Design review of an antibody Fv against a Clostridium RelE/ParE family toxin

The target is a RelE/ParE family toxin from a Clostridium type II toxin-antitoxin system. Its site spans an exposed strand near the N-terminus, adjoining helices and a basic patch.

Target sequence: MQNTITYSPHYNKKINKIFDDLECISTARMARFLKSYINAIETITIYANSSSNPNEKRLQMLNYKFKFFDEYVLIYRISNSNIIKMRDIYSQNENYQEYI

Starting Fv: VH: QVQLVQSGAEVKKPGASVKVSCKASGYTSANHYYHWVRQAPGQGLEWMGTIFLASGDTNYAQKFQGRVSMTRDTSTSTVYMELSSLRYEDTAVYYCARAARAVSDLPGSYPESLFDYWGQGTLVTVSS VL: QSVLTQPASVSGSPGQSITISCTGTSSDLNDDNDVSWYQQHPGKAPKLMIYENSLRPSGVSSRFSGSKSGNTASLTISGLQAEDEADYYCFSQLSLDNLVFGGGTKLTVL

This is the structural model for those sequences.
Amino acid sequence: MQNTITYSPHYNKKINKIFDDLECISTARMARFLKSYINAIETITIYANSSSNPNEKRLQMLNYKFKFFDEYVLIYRISNSNIIKMRDIYSQNENYQEYI
Amino acid sequence: QVQLVQSGAEVKKPGASVKVSCKASGYTSANHYYHWVRQAPGQGLEWMGTIFLASGDTNYAQKFQGRVSMTRDTSTSTVYMELSSLRYEDTAVYYCARAARAVSDLPGSYPESLFDYWGQGTLVTVSS
Amino acid sequence: QSVLTQPASVSGSPGQSITISCTGTSSDLNDDNDVSWYQQHPGKAPKLMIYENSLRPSGVSSRFSGSKSGNTASLTISGLQAEDEADYYCFSQLSLDNLVFGGGTKLTVL
């Protein structure tokens, strides 16, 4: 069974910037990103609990998850009503756990 | 850079219908939800419904089910709100507002609403 | 009546800080939804001041801050100025088809 995903405004701003930047750089790079992104989103809707847990216990108790795809990491939480709340996206090269 | 320009003020009789337009100009994409929010004189803001410009899919507030119809024209980046069976209490300023660009077309998924661009408002007066 | 309750009015003097509250029941305002705040001057369209409980859009003064704890969201305005006199609305999306503004709070700067 697939879960509903909601996308926060902060996430939407960041993912749109990534799309726009990649579209300007290379058709091939954008195509690779999109394929990986779609697969990650579909995997999350089906297997929301299987993604990586954050290091910090407070975030674990709030059901935060990290999904790695391409050169990025998606940051989402699973709400008490089993809605997937997409919160942020970072490059894997960033210290993303320090920003959360 | 994006501007939302709404149609002009209207005066209607009870029982009539009104159709308000909202045209987006500047750099635009069809992947936006457009929302309609009204405000009666001296009152607060009330959400009426939304339409996705690209697909024409709509969601209406329960209060307006059966009286409101939202449509769009993708070629002009214009959305419309039609409210039928007008009553005196429908006198209000009607705003359109654009939500951020949607990034997913997955079933059952939606962007959380954020109204960062608003039209100037359209006064609709219902009087006999 | 809105399911999100705000005080009808608040007032403060220039330079002071004030807080506007927005309260719902646990089914209406909880961990599953975020709160935005809109400012509206007379005769004008609303302006987004805070989203996702505490984030500020580009161009909004750092005097505006937001928080959410339990079933209550708060907008705090520090260093009150005359131009802050306006109506303020909290907003939350409770479900796909249930988007709600609070009843509004008139801020007077004395």

Every effect on binding described here comes from a structure prediction model, not a laboratory test, as does every structure. Numbering is sequential along each chain. The parent sequence is the best design so far, initially the starting Fv.

1. The predicted annotation for heavy-chain Arg101 to Glu with Val103 to Thr is strongly affinity-reducing. Arg101 hydrogen-bonds to target Asn16 and forms a salt bridge with target Asp20, while Val103 rests against target Ile15. The mutant has no reliable placement, but Glu101 plausibly repels the aspartate that arginine attracts.

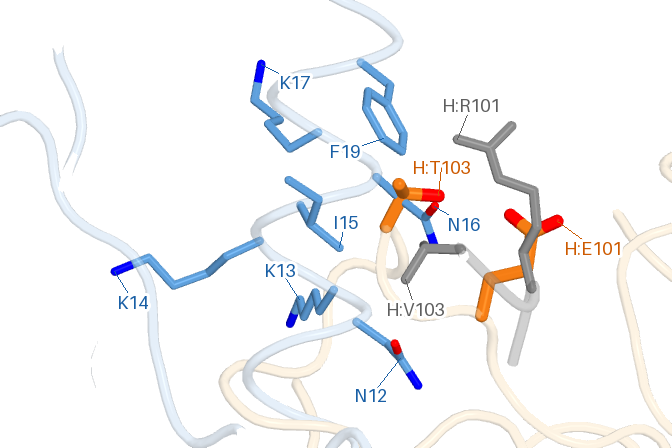
Heavy-chain Arg101 to Glu and Val103 to Thr are overlaid on the parent pose near target Ile15 and Asn16, with old side chains gray, new ones orange and target residues blue. These views use one predicted model apiece and draw its polar contacts as dashes; the text counts only contacts that most of the models share.

2. Basically, light-chain Asp32 to Asn with Glu52 to Ser pushes predicted binding sharply downward. Asp32 hydrogen-bonds to target Ser79, Ser81 and Lys85, and Glu52 to target Ser8 and the His10 backbone. The new contacts are uncertain, though serine may be too short to replace the glutamate's bonds.

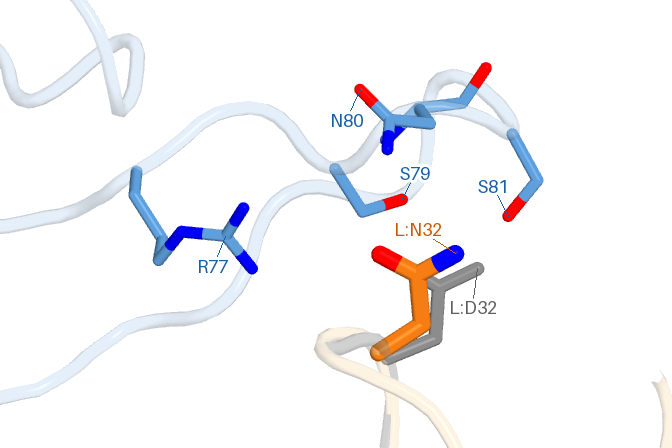
Light-chain Asp32 to Asn is overlaid on the parent pose near target Ser79 and Ser81.

3. The short version for heavy-chain Tyr34 to Phe with Arg101 to Glu: much worse binding is expected. Tyr34 has no steady target contact, so suspicion falls on the charge reversal opposite target Asp20, although no dependable pose confirms this.

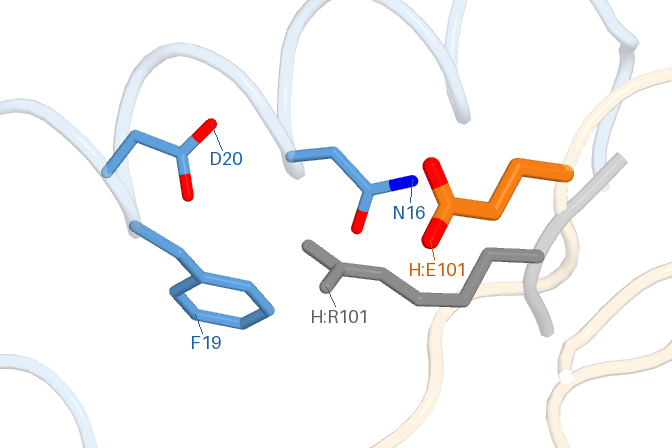
Heavy-chain Arg101 to Glu is shown with target Asn16, Phe19 and Asp20.

4. With heavy-chain Ser109 to Glu and light-chain Tyr51 to Phe, modelled engagement of the target wanes greatly. Ser109 lies against target Ile5 and Tyr7, and framework Tyr51 against target Pro9 and His10. The mutant's position is unresolved; a charge beside those hydrophobic strand residues or the missing tyrosine hydroxyl could be responsible.

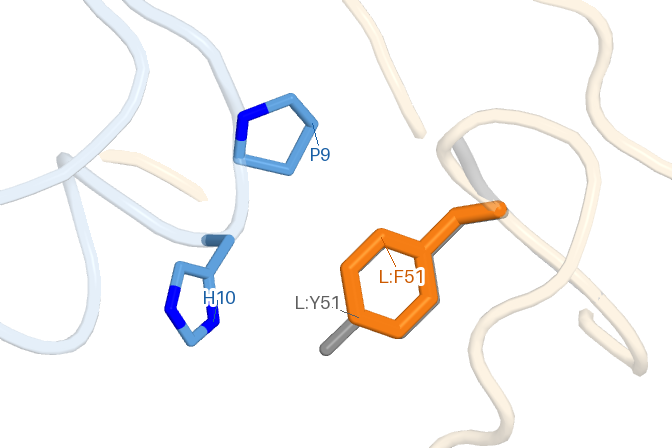
Light-chain Tyr51 to Phe is overlaid on the parent pose near target Pro9 and His10.

5. Once heavy-chain Leu106 to Val, Gly108 to Thr, Ser109 to Gly and Glu112 to Gln are introduced, the Fv is predicted to bind far more weakly. In the parent sequence, Leu106 meets target Ile41, Gly108 and Ser109 lie along the exposed strand, and Glu112 pairs with target Lys85. No clear pose emerges, but shortening Leu106 and neutralizing Glu112 could both cost contacts.

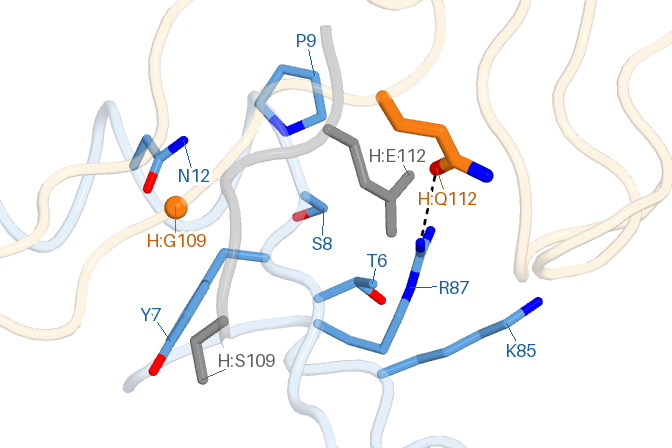
Heavy-chain Glu112 to Gln and Ser109 to Gly are shown with target Thr6, Tyr7 and Lys85.

6. For light-chain Asp34 to Trp with Glu52 to Phe, the computed annotation is strongly affinity-reducing. Asp34 forms a salt bridge with target Arg87, and Glu52 bonds to target Ser8 and His10. Bulky aromatics probably suit this polar surface poorly, though their placement is unknown.

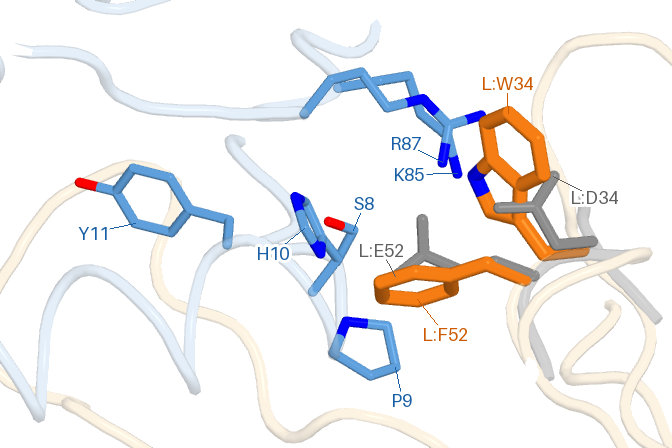
Light-chain Asp34 to Trp and Glu52 to Phe are overlaid on the parent pose near target Ser8, His10 and Arg87.

7. In essence, heavy-chain Val103 to Arg with Ser104 to Tyr pushes predicted binding downward. Val103 contacts target Ile15, and Ser104 hydrogen-bonds to target Tyr7. Two much larger side chains may crowd this space, but the modelled complex is too uncertain to tell.

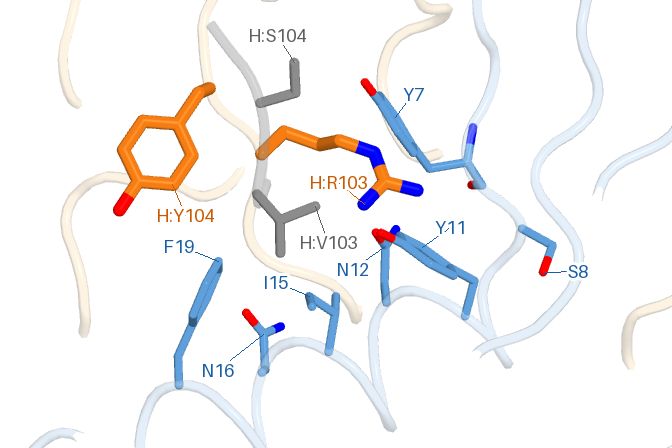
Heavy-chain Val103 to Arg and Ser104 to Tyr are overlaid on the parent pose near target Tyr7 and Ile15.

8. The short version for light-chain Asp34 to Thr with Leu55 to Gln: worse binding is predicted. Threonine cannot keep the salt bridge to target Arg87, and glutamine may cover target His10 less well than leucine. Neither explanation has a trustworthy pose behind it.

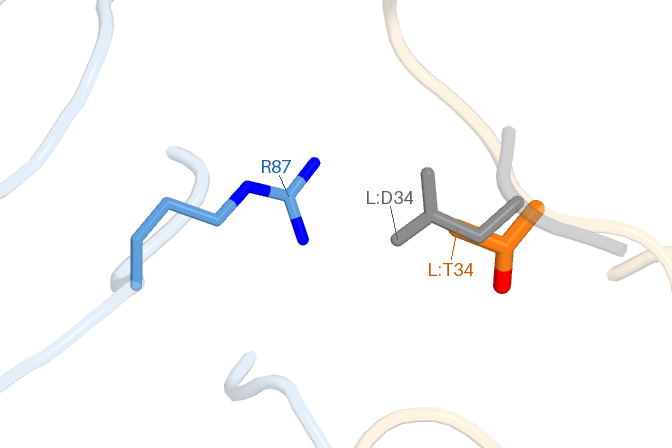
Light-chain Asp34 to Thr is shown with target Arg87.

9. Engagement by the mutant carrying heavy-chain Ala99 to Asn and Arg101 to Pro is expected to wane. Ala99 makes no consistent target contact. The new arrangement is unsettled, but proline lacks both the charge that pairs with target Asp20 and any hydrogen-bond donor for target Asn16.

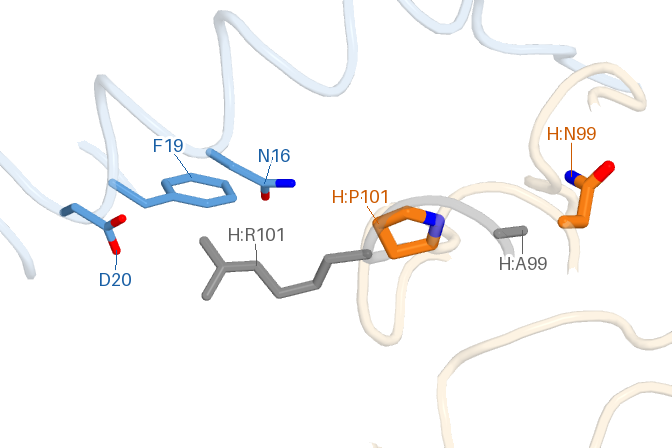
Heavy-chain Ala99 to Asn and Arg101 to Pro are shown with target Asn16 and Asp20.

10. Once heavy-chain Glu112 to Ile and light-chain Glu52 to His are introduced, computed binding becomes much weaker. Isoleucine cannot reproduce Glu112's side-chain bonds to target Thr6 and Lys85, and histidine may miss Glu52's bonds to target Ser8 and His10. The mutant cannot be placed with confidence.

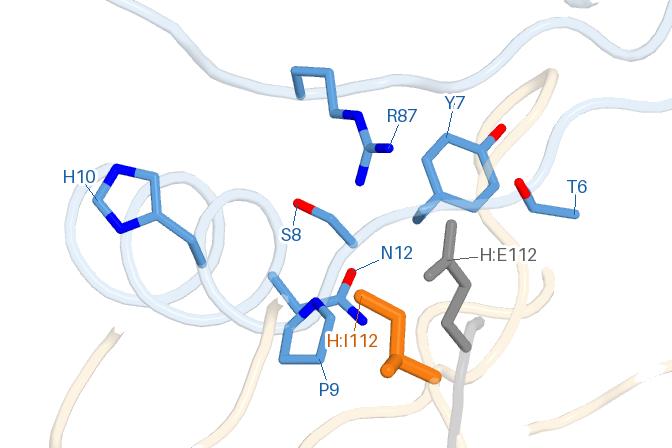
Heavy-chain Glu112 to Ile is overlaid on the parent pose near target Thr6, Tyr7 and Ser8.

11. The predicted annotation for heavy-chain Arg101 to Lys, Leu106 to Glu, Ser109 to Ile and Tyr110 to Asn is strongly affinity-reducing. Lysine keeps the charge but perhaps not arginine's bonds to target Asn16, and glutamate replaces a hydrophobic partner of target Ile41. The other changes may disturb Tyr110's backbone pairing with target Ile5 and Tyr7. The resulting geometry is undetermined.

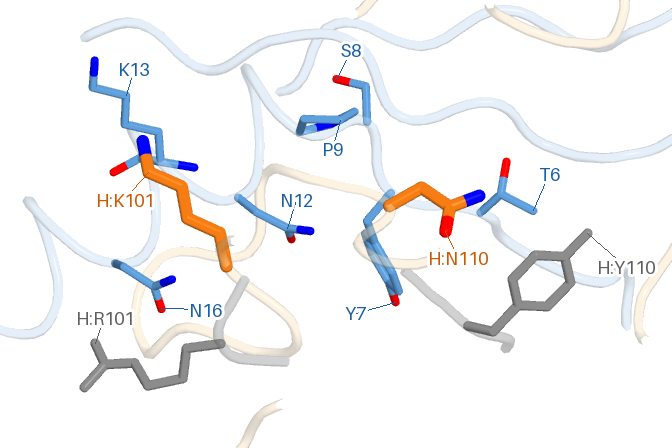
Heavy-chain Arg101 to Lys and Tyr110 to Asn are overlaid on the parent pose near target Thr6, Tyr7 and Asn16.

12. Basically, combining heavy-chain Tyr34 to Phe, Arg101 to Gly, Val103 to Ala and Tyr110 to Arg pushes modelled binding far downward. The side chains facing target Asp20 and Ile15 are removed or trimmed, and the ring against target Thr6 is replaced. These losses may add up, though no firm pose shows how.

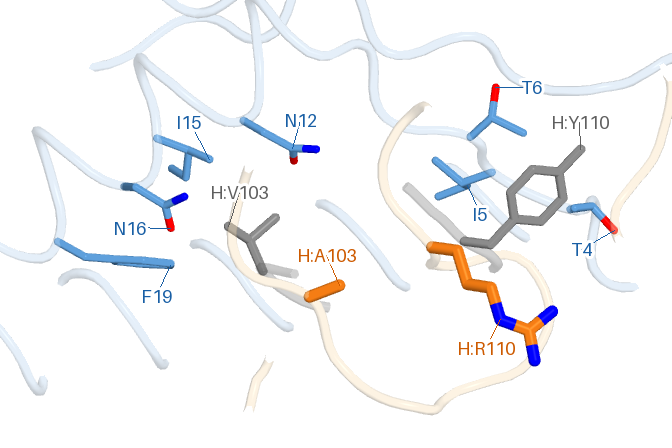
Heavy-chain Tyr110 to Arg and Val103 to Ala are overlaid on the parent pose near target Thr6 and Ile15.

13. The short version for heavy-chain Ala100 to Glu with Tyr110 to Gln: better binding is predicted. Unlike alanine, Glu100 reaches target Lys13, which also gains a salt bridge from heavy-chain Asp116. Gln110 loses the backbone pairing with target Ile5 and Tyr7 and only grazes the latter, so the gains around the lysine presumably outweigh that loss. This mutant becomes the parent sequence.

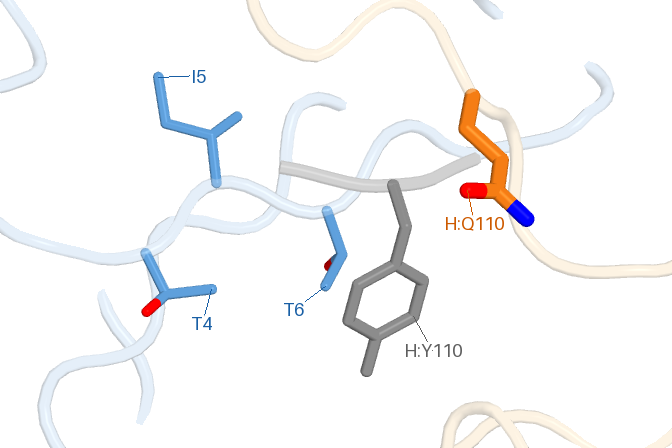
Heavy-chain Tyr110 to Gln is shown with target Thr4, Ile5 and Thr6.

14. With heavy-chain Arg101 to Pro and Gln110 to Arg, predicted engagement wanes sharply. Pro101 keeps a backbone bond to target Asn16 but loses arginine's other contacts, including the salt bridge to target Asp20. Heavy-chain Glu112 also loses its bond to target Thr6. Arg110 restores backbone pairing with the strand, apparently without compensating.

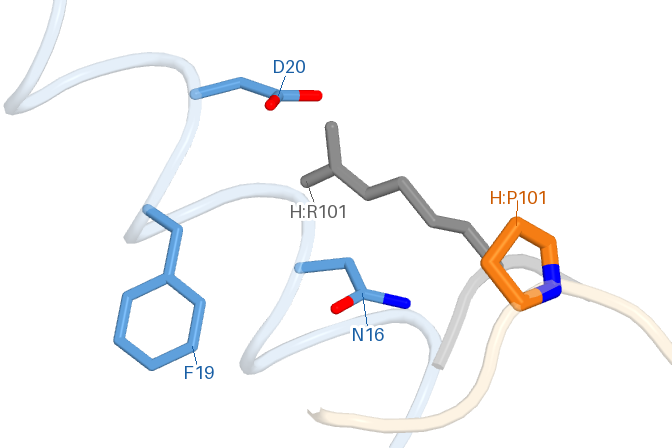
Heavy-chain Arg101 to Pro is shown with target Asn16, Phe19 and Asp20.

15. Once heavy-chain Asp105 to Leu and light-chain Asp32 to Thr are introduced, the Fv is predicted to bind more tightly. Asp105 has no steady partner, whereas leucine nestles against target Phe19, Leu34 and Tyr37. Thr32 trades hydrogen bonds to target Ser79 and Ser81 for close contact with Ser79 and Ile83, and light-chain Asp31 gains a bond to target Asn80. Hydrophobic burial may drive the gain, despite loss of the heavy-chain Asp116 salt bridge. Both changes enter the parent sequence.

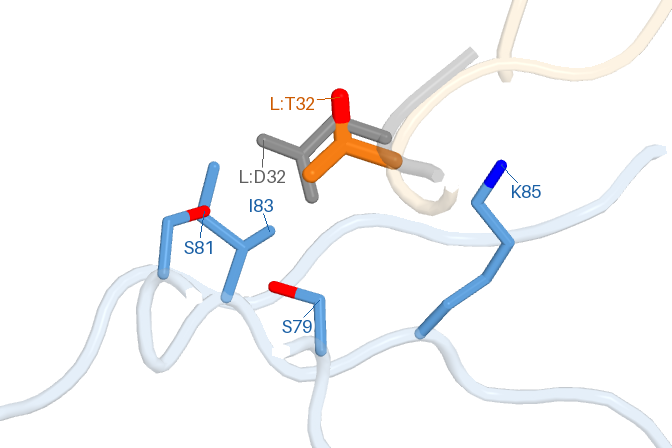
Light-chain Asp32 to Thr is shown with target Ser79, Ser81 and Ile83.

16. For light-chain Asp31 to Asn with Asn33 to Glu, the computed annotation is strongly affinity-reducing. Asn31 keeps a backbone bond to target Arg77 but loses that salt bridge and its contacts with target Ser79 and Asn80. Glu33 turns a glancing contact with target Lys85 into a salt bridge, which seems insufficient in exchange.

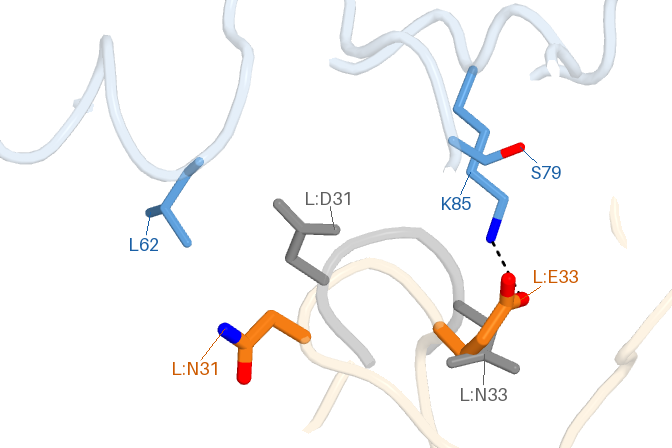
Light-chain Asp31 to Asn and Asn33 to Glu are shown near target Ser79 and Lys85, with the parent overlaid on the mutant pose.

17. Taken together, heavy-chain Ala102 to Ile, Val103 to Ser and Leu114 to Gly with light-chain Thr32 to Asp push expected binding steeply downward. Ala102 only skims the target, while Val103 contacts target Ile15 and Phe19, Leu114 covers target Pro9, and Thr32 meets target Ile83. Lost nonpolar contact is a plausible cause, but the mutant's pose is unreliable.

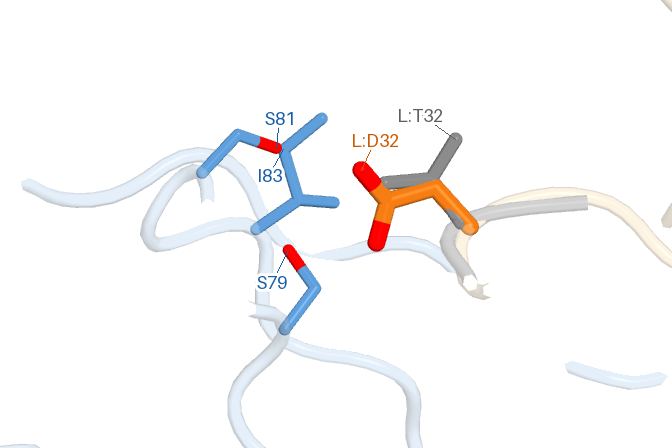
Light-chain Thr32 to Asp is overlaid on the parent pose near target Ser79, Ser81 and Ile83.

18. The short version for heavy-chain Val103 to Thr, Ser104 to Leu and Gln110 to Tyr with light-chain Thr32 to Asp: better binding is expected. Thr103 hydrogen-bonds to target Asn16 and stays against Phe19. Leu104 contacts target Ile15, Phe19 and Tyr37, where the parent's serine has no steady hold. Tyr110 regains the strand pairing, and Asp32 gives up target Ile83 but forms a salt bridge with target Arg77. Any of these may contribute, and all are carried forward.

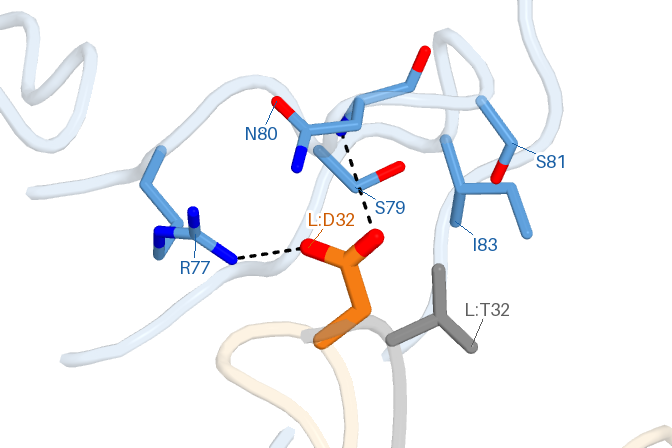
Light-chain Thr32 to Asp is shown with target Arg77, Ser79 and Asn80.

Mutant 18 is the best design overall, with predicted binding far better than that of the starting Fv. Its net changes are heavy-chain Ala100 to Glu, Val103 to Thr, Ser104 to Leu and Asp105 to Leu.

Final Fv: VH: QVQLVQSGAEVKKPGASVKVSCKASGYTSANHYYHWVRQAPGQGLEWMGTIFLASGDTNYAQKFQGRVSMTRDTSTSTVYMELSSLRYEDTAVYYCARAERATLLLPGSYPESLFDYWGQGTLVTVSS VL: QSVLTQPASVSGSPGQSITISCTGTSSDLNDDNDVSWYQQHPGKAPKLMIYENSLRPSGVSSRFSGSKSGNTASLTISGLQAEDEADYYCFSQLSLDNLVFGGGTKLTVL

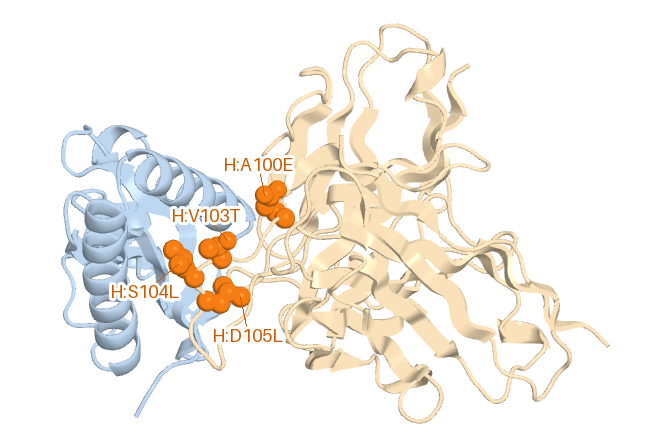
The whole final complex is shown with the target pale blue, the Fv pale orange and side chains that differ from the start as orange spheres.

Against the target's helices, the predictions favor a heavy-chain CDR3 that combines charge pairing with hydrophobic cover. Its Arg101 pairs with target Asp20, Asp116 pairs with target Lys13, and the small, polar Thr103 bonds to target Asn16. Leucines suit heavy-chain positions 104 to 106, together covering target Tyr7, Ile15, Phe19, Tyr37 and Ile41, with Leu105 now against target Tyr7. Along the exposed strand, heavy-chain Tyr110 and Glu112 pair backbone to backbone with the target, while Glu112 also reaches target Lys85 and heavy-chain Leu114 covers target Pro9.

On the light chain, the predictions favor acidic residues at 31, 34 and 52, near the target's Arg77, Lys85 and Arg87 patch, while position 32 accepts Asp or Thr. Light-chain Tyr51 and Leu55 supply contact around target His10. The predictions disfavor replacing heavy-chain Arg101 or Glu112, placing acids at heavy-chain 106 or 109, and neutralizing light-chain 31, 34 or 52. Because every mutant combines changes, each single-position preference remains an inference.